# Designing a minibinder against a Parvibaculaceae NUDIX protein

The target was a NUDIX domain-containing protein from Parvibaculaceae.

Target sequence: MQDGGAADGPVPRRSARVILLDPAGRVLLLRFRLTRGGRPFEFWATPGGGVEPGEGDQDAALRELDEELGLAVPLTGPVHYFESTFEVDGRHWFGQDVFFSASCASDAPRFIGGTEPEERAALQEMRWWTVPALEKTADSVYPPDLARVVRRLTS

Starting binder sequence: MDLNLQEPIDAMSPEEVYAFVMFLRQIAKPRVKKWLKENGPNSSDEEYQEAKAEIQLEKLKEELAR

Folding the sequences together gives this model.
Amino acid sequence: MQDGGAADGPVPRRSARVILLDPAGRVLLLRFRLTRGGRPFEFWATPGGGVEPGEGDQDAALRELDEELGLAVPLTGPVHYFESTFEVDGRHWFGQDVFFSASCASDAPRFIGGTEPEERAALQEMRWWTVPALEKTADSVYPPDLARVVRRLTS
Amino acid sequence: MDLNLQEPIDAMSPEEVYAFVMFLRQIAKPRVKKWLKENGPNSSDEEYQEAKAEIQLEKLKEELAR
């Protein structure tokens, strides 16, 4: 029988993500595309995903690197936070992203995208981005201050 | 104005679309589905999806209060 703990109120959505760098200081992003009402919505985001029940942030980030990229590397952090929300039918939904950093060879990641078909449905590609490209792009990138964070990590 | 879950994407800002897509990916996970089925009032319809989101939002509020 459910006792009323987490089910009694709003549930935070926490994810653990990784700012993954190659030897050239480029950061790996995944491109998502969702089409609704004939209009595309595209954005780039760091690898990562939701923290599962009973899981710590670092363990979630490690699990997601394996699931999305087939990658096992040490993490540093947390190094950044980003908060996002959406509202539909008067309901307010929260996301909280905690970021770790890590490094790998440029050819180490594999584009797996996740263990579940629903996770992969919006995924299009992975790509290494330079900091100048992040600063110049008109594309939506999450976190939006990623270029600043990468400059800090590589300074 | 009456909005429903089937129309939210068109009304959302880019940041909200990001949050929504990442939420949908999280609730697709088998361990999360199992947990929500055990703790949610209905695992297969709109109320189930809202219960999943509400459970996750409470954890975020607790962590933000630290």

All structures and binding outcomes described here were predicted by computation, and none was measured.

## 1. I9->V + E16->L

The first candidate shortened binder I9, which lay in helix 1 against target L34, R36 and F41, and removed the charge of binder E16, which met target F86 from helix 2. It ranked far lower than the start, and both swaps were dropped. No reliable bound arrangement emerged. Valine may have underfilled the space at position 9, but its effect could not be separated from that of the leucine.

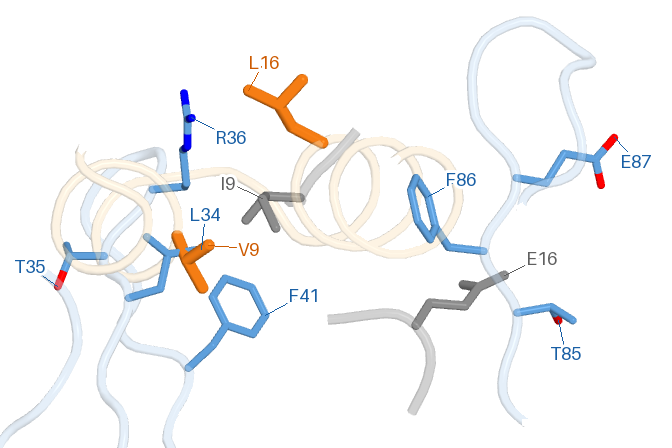
Binder swaps I9->V + E16->L in superimposed designs near target L34, R36, F41 and F86, with old side chains gray, new ones orange and target residues blue. Each close-up shows one of several predicted models, with close polar atoms joined by dashes; the description keeps to bonds found in a majority of the models.

## 2. F20->L + E54->M

Binder F20, in helix 2, rested against target F86, while binder E54, in helix 3, had no consistent partner. Together the swaps were predicted to destabilize the complex severely, so the starting design stood. The candidate could not be placed on the target with confidence. Losing a contact between aromatic rings was a plausible cause, although the methionine may also have contributed.

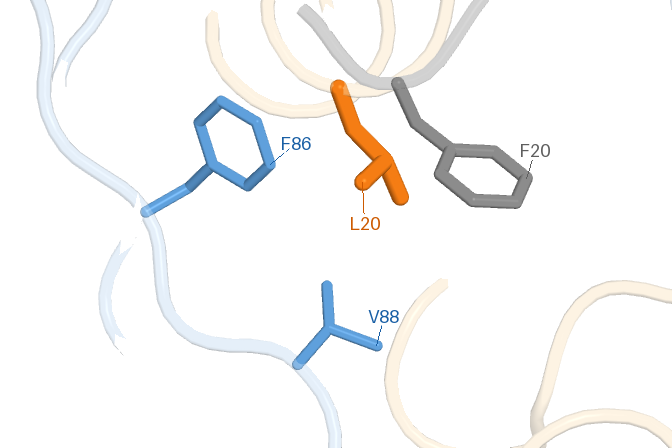
Binder swap F20->L beside target F86 and V88.

## 3. A11->S + S44->T

Neither binder A11, in helix 1, nor binder S44, in a loop, touched the target consistently. This candidate ranked higher and became the best design so far. The new residues also lacked lasting contacts, but the binder shifted and its F23 reached target W93. The benefit may therefore have come indirectly, through better aromatic packing, and could not be assigned to either swap.

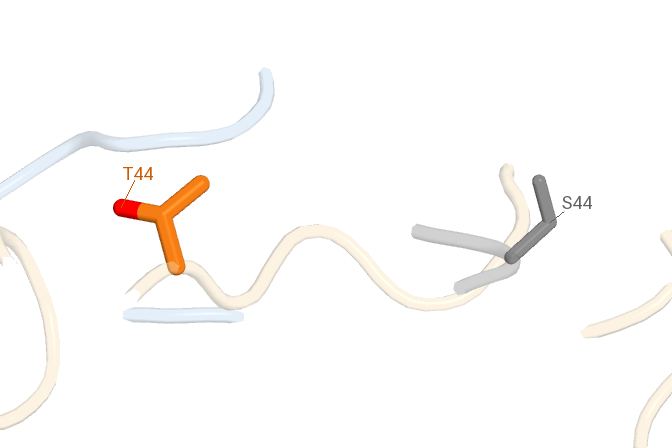
Binder swap S44->T in superimposed designs, with no target residue near enough to show.

## 4. Y48->F + Q49->E

These swaps removed a hydroxyl from binder Y48 and put a negative charge at binder Q49, neighbors in helix 3 without regular target partners. Predicted binding was much weaker, and the candidate was set aside. Its placement was too uncertain for new contacts to be read, and the old contacts offered no explanation.

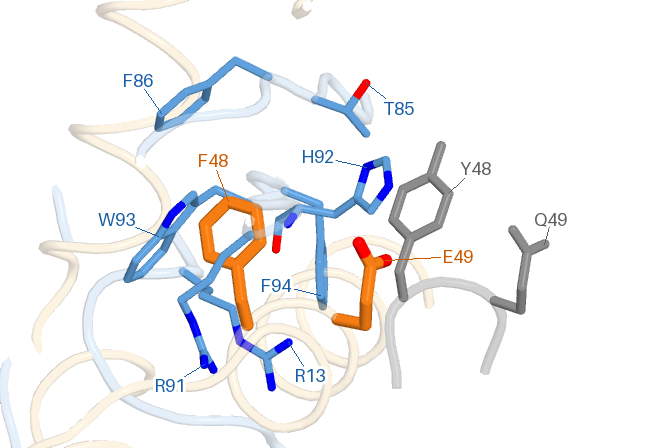
Binder swaps Y48->F + Q49->E in superimposed designs, with target residues including R13, F86, R91 and W93.

## 5. R25->E + K33->T

In helix 2, binder R25 formed a salt bridge with target E68, lay against target F32 and E119, and hydrogen-bonded to the target backbone at G113 and E119, though it sat near the target's positive R17. Binder K33 paired with target E118. Replacing both was expected to hurt badly, and neither swap was kept. No dependable model of the complex resulted. The likely reason was electrostatic: both salt bridges lost their positive partner, and glutamate would have brought a negative charge toward target E68.

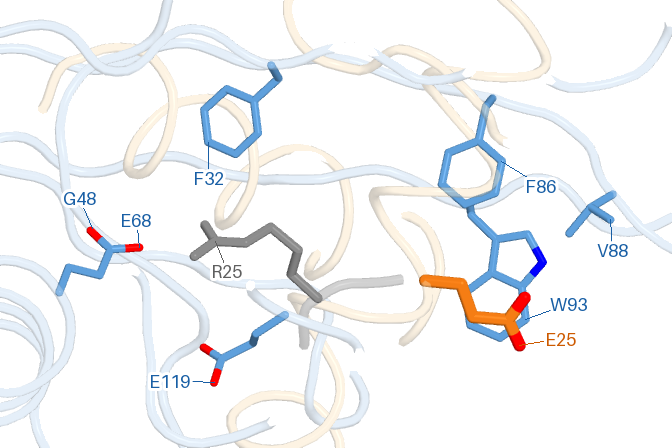
Binder swap R25->E in superimposed designs, with target F32, E68 and E119.

## 6. L24->F

Binder L24, in helix 2, only grazed target R36. With phenylalanine there, the candidate ranked far below the best design so far, and leucine stayed. The prediction settled on no clear binding mode. The rigid, larger ring may have crowded the interface or the binder's own helices, since the faint original contact hardly accounted for so large a loss.

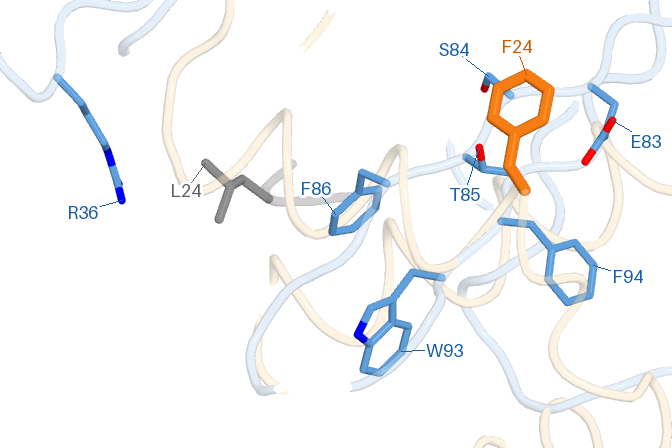
Binder swap L24->F in superimposed designs, with target residues including R36, F86 and W93.

## 7. Q49->E + K59->A

In helix 3, binder Q49 had no persistent contact, and binder K59 brushed target Y81. The candidate was predicted to bind more tightly, and both swaps were carried forward.

The new E49 just reached target T35, while A59 had no regular partner. The binder settled differently, however: its M12 met target F86, and target R120 gained a salt bridge with binder D45 and a backbone hydrogen bond with binder S43. Binder L5 and I9 lost their contacts with target R36, as did binder Y18 with target A45. The more negative helix may have favored an approach to target R120, but neither swap was isolated. Q49->E had also appeared in candidate 4, so that poor result had said little about this swap individually.

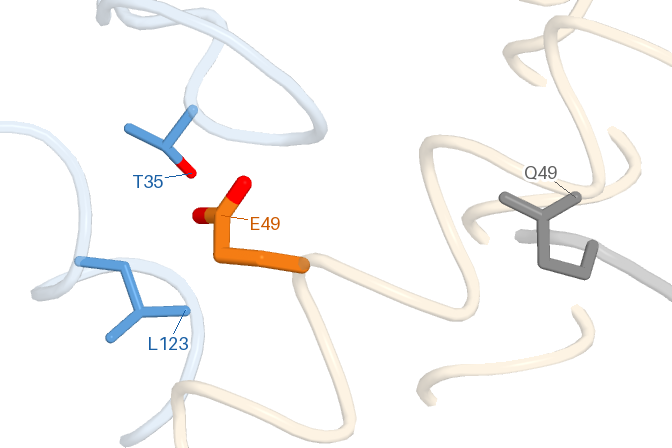
Binder swap Q49->E in superimposed designs, near target T35 and L123.

## 8. L5->V + P14->V

Binder L5, in helix 1, now lacked a stable contact, while binder P14, in helix 2, made a backbone hydrogen bond with target Y142. The ranking hardly moved, and the swaps were not adopted. V14 kept that bond and leaned on target F41. Binder I9 traded target F41 for R36, and binder Q6 and D10 gained hydrogen bonds to the target backbone at T35 and G37. These rearrangements apparently brought no net advantage.

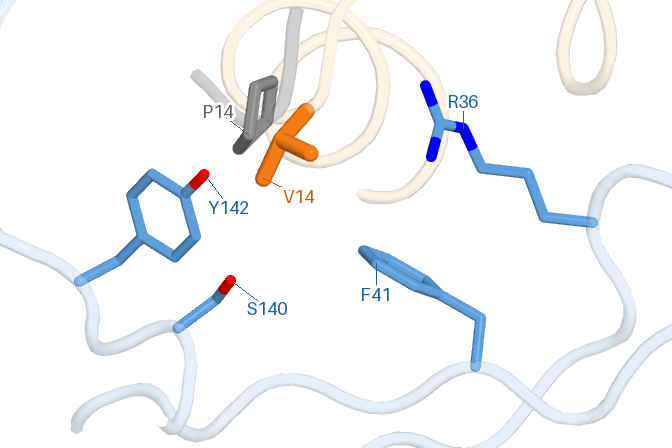
Binder swap P14->V among target R36, F41, S140 and Y142.

## 9. F20->H + R66->S

Binder F20 sat against target F86 and V88, and the binder's terminal R66 lightly touched target A6 and R91. The pair was predicted to destabilize the complex and was discarded. H20 retained target F86 but lost V88, S66 skimmed target R91, and binder I9 regained target R36. Smaller, more polar histidine probably suited this hydrophobic patch less well. Candidate 2 also pointed to a preference for phenylalanine, though both candidates carried a second swap.

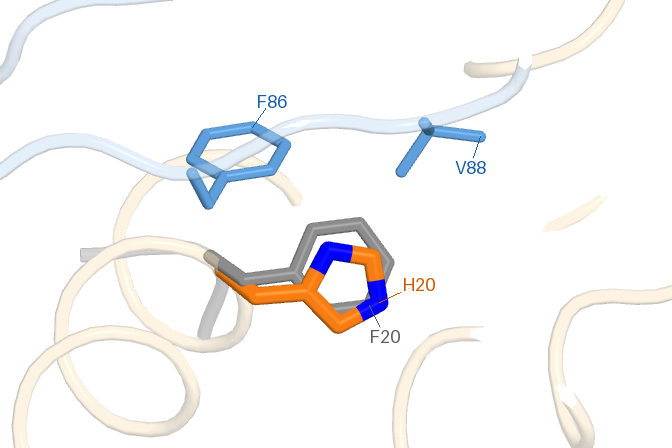
Binder swap F20->H next to target F86 and V88.

## 10. Q6->E + E15->V

Binder Q6, in helix 1, lay along the target loop at G37 and G38. Binder E15, in helix 2, touched target F82 and made a backbone hydrogen bond with target Y142. This candidate ranked lower and went no further.

E6 contacted target R36 and G37, hydrogen-bonding to the latter's backbone. V15 rested against target F82 and Y142 without the earlier hydrogen bond. Elsewhere, binder I9 and L36 met target R36 and E118, respectively, while binder S43 lost its bond to target R120. The added contacts may not have repaid the lost hydrogen bonds.

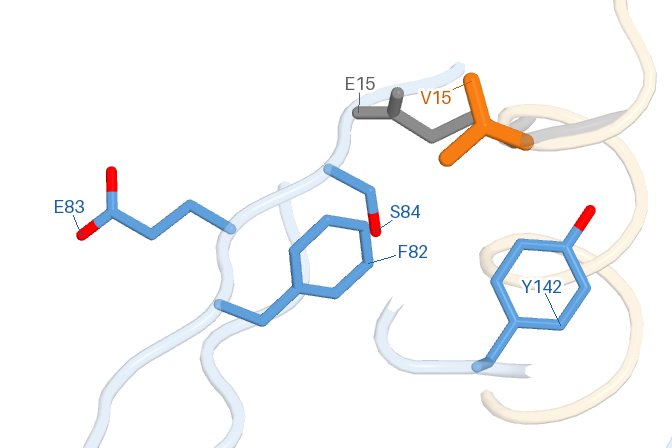
Binder swap E15->V with target F82, E83, S84 and Y142.

## 11. R66->E

This swap reversed the charge of binder R66, which had only glancing contact with target A6 and R91. Predicted binding was essentially unchanged, and arginine remained. E66 still brushed target R91, suggesting that the end of the chain was too loosely engaged for charge to matter. Binder S43 and D45 lost their links to target R120 at no evident cost, which cast doubt on their importance in candidate 7.

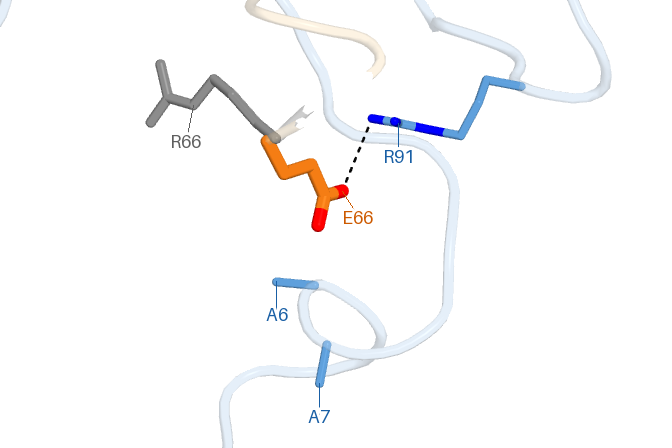
Binder swap R66->E near target A6, A7 and R91.

## 12. M1->H

At the binder's other end, M1 rested on target D89. Histidine was expected neither to help nor to hurt and was not retained. H1 had no enduring contact, binder L5 met target R36, and binder S43 again released target R120. The methionine contact probably contributed little, as is common at chain ends.

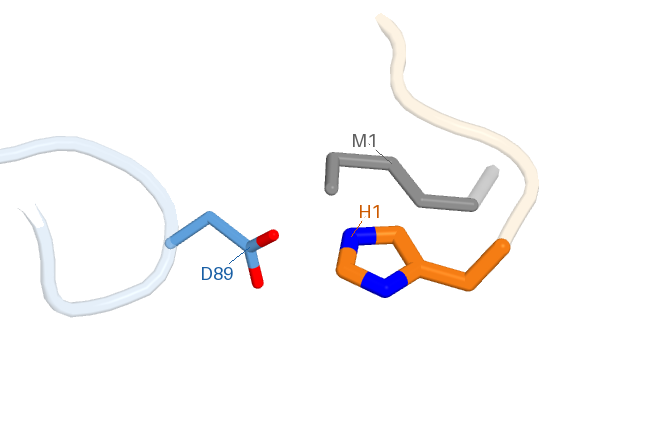
Binder swap M1->H beside target D89.

## 13. R25->V

Binder R25 now combined packing against target F32 with its salt bridge to target E68. The valine candidate was predicted to bind more weakly, so arginine stayed. V25 still touched target F32 but could not form the bridge, and binder M22 lost contact with target R17. Together with candidate 5, this single swap suggested that the position needed reach and positive charge as well as a surface for packing.

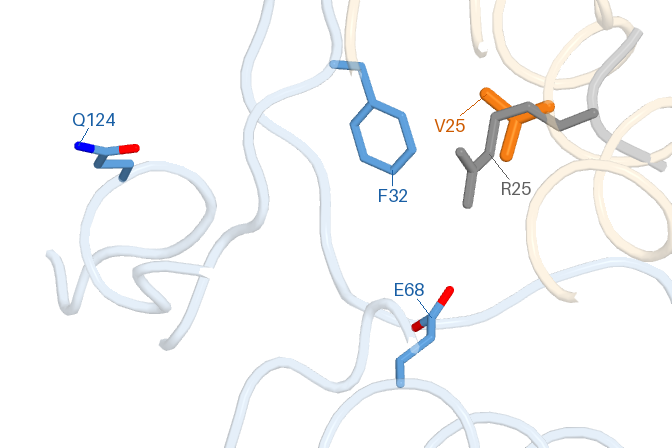
Binder swap R25->V with target F32, E68 and Q124.

## 14. Y48->F

Binder Y48, in helix 3, had come to lie against target R120. Removing its hydroxyl was predicted to stabilize the complex, and the candidate became the best design so far.

F48 itself made no consistent target contact. Binder Q6 and D10 gained hydrogen bonds to the target backbone at T35 and G37, and binder I9 exchanged target F41 for R36. The same changes had brought no gain in candidate 8, so they did not fully explain this one; the more hydrophobic ring may have improved the binder's internal packing. The design now held both swaps from candidate 4 and differed from it only by K59->A, showing how strongly predicted effects depended on the surrounding sequence.

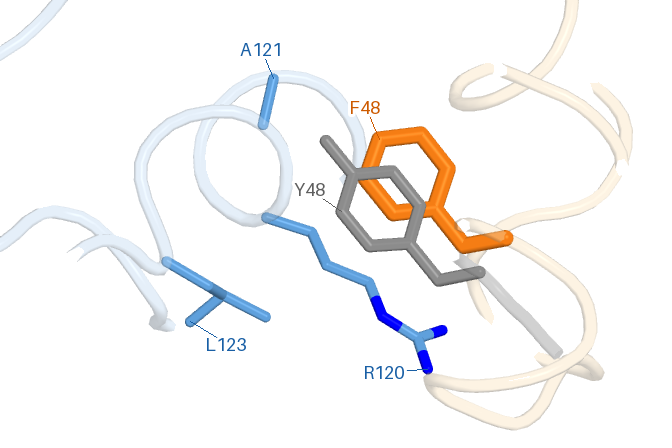
Binder swap Y48->F near target R120, A121 and L123.

## 15. P14->A + A65->E

Binder P14 touched target R36 and F41 besides making its backbone hydrogen bond with target Y142. Binder A65, late in helix 3, had no regular partner. The candidate ranked about level with the best design so far, which was retained. A14 lost the packing but preserved the bond, and E65 found no partner. As in candidate 8, the backbone at position 14 seemed to matter more than its side chain.

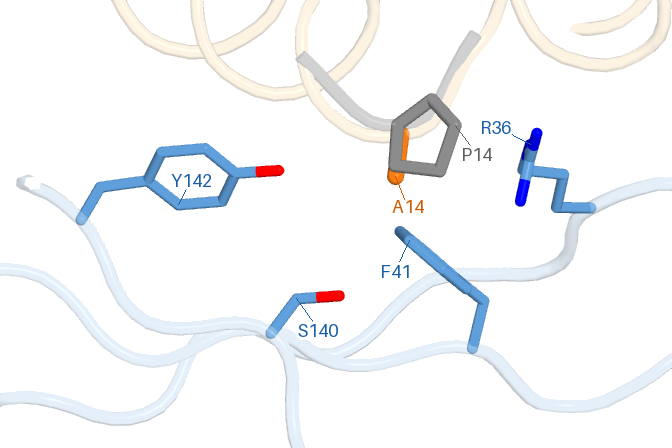
Binder swap P14->A among target R36, F41, S140 and Y142.

## 16. R66->Q

By this stage binder R66 formed a backbone hydrogen bond with target R91. Glutamine left the predicted stability much the same and was not carried forward. Q66 only grazed target R91, so the bond appeared dispensable.

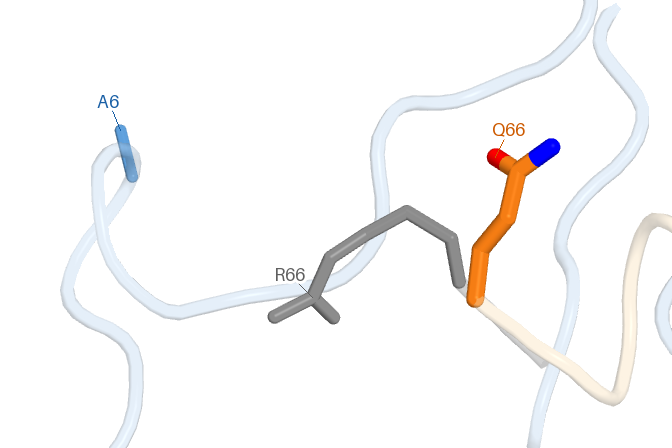
Binder swap R66->Q near target A6.

## 17. M12->H + R66->Q

Binder M12, in the loop between helices 1 and 2, lay against target F86 and made a backbone hydrogen bond with target R36. Binder R66 had its backbone bond to target R91. This combination ranked far lower and was rejected.

H12 lost methionine's contacts and hydrogen-bonded to the backbone of target E87, while Q66 brushed target R91. The binder shifted: its Q6 and D10 lost their bonds to target T35 and G37, and its P14 left target R36. New contacts from binder L5, I9 and A19 to target R36, F41 and F86, respectively, evidently did not compensate. Because R66->Q alone had been neutral, M12->H was the likely cause, perhaps because a polar ring could not replace a flexible hydrophobic chain against target F86.

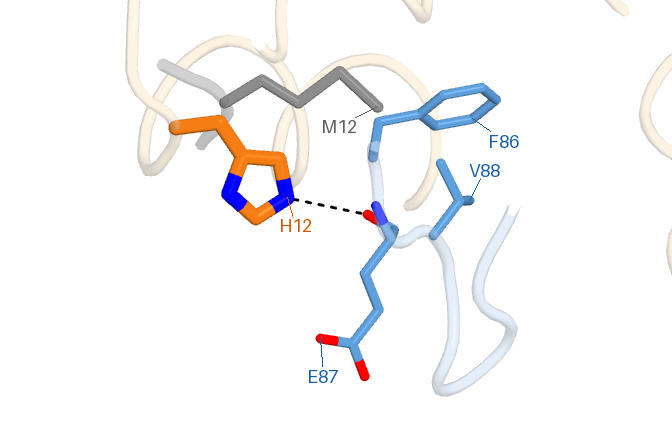
Binder swap M12->H beside target F86, E87 and V88.

## 18. T44->S + A65->K

Binder T44, in a loop, and A65, in helix 3, both lacked lasting target contacts. Restoring serine and adding lysine made no appreciable difference to predicted binding, and neither swap was kept. S44 lightly touched target R120, while K65 remained unengaged. Position 65 had now tolerated either charge, and threonine seemed inessential at position 44.

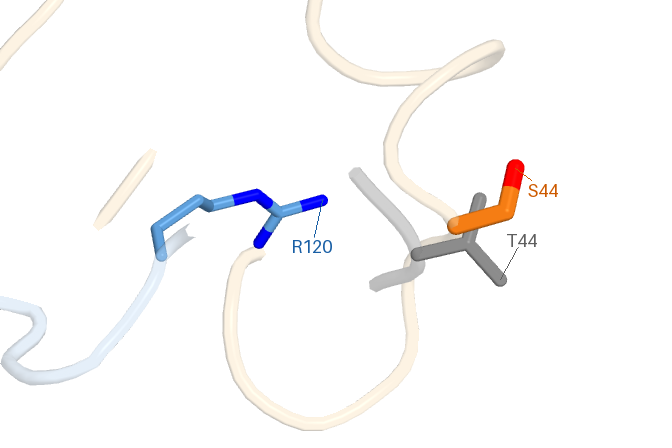
Binder swap T44->S near target R120.

## The resulting design

Candidate 14 was the best overall and ranked far higher than the start. It carried A11->S + S44->T + Y48->F + Q49->E + K59->A, and its interface was predicted with confidence.

Final binder sequence: MDLNLQEPIDSMSPEEVYAFVMFLRQIAKPRVKKWLKENGPNSTDEEFEEAKAEIQLEALKEELAR

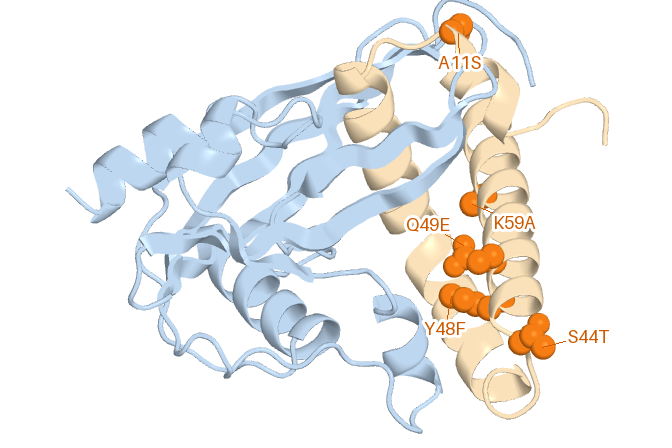
The whole final complex, with the target pale blue, the binder pale orange and side chains that differ from the start shown as orange spheres.

## What the predictions favored

Binder helix 2 carried most of the modelled interface. Its V17, Y18, V21 and M22 covered a hydrophobic target surface that included F32, L34, F41 and F43, and its Y18 also hydrogen-bonded to target R17 and D97. These positions were never varied, so their importance rested on the structures alone. Around target F86, V88 and W93, the predictions favored substantial nonpolar side chains, supplied by binder M12, F20 and the untested F23.

The target's acidic patch suited long, positive side chains: binder R25 paired with target E68, K29 with E64 and E67, and K33 with E67. At the edges, binder Q6, I9 and D10 held target residues L34 to G37, binder P14 and E15 made backbone hydrogen bonds with target Y142, and binder E63 and L64 engaged the region around target R91.

Binder positions 1, 5, 14, 65 and 66 tolerated change, while the gains came from swaps with little direct contact that apparently adjusted how the binder sat. The predictions argued against a bulky ring at binder position 24 and against losing the positive charge at 25. On the evidence of paired swaps, they also disfavored histidine at 12 and, less certainly, a smaller or more polar replacement for phenylalanine at 20.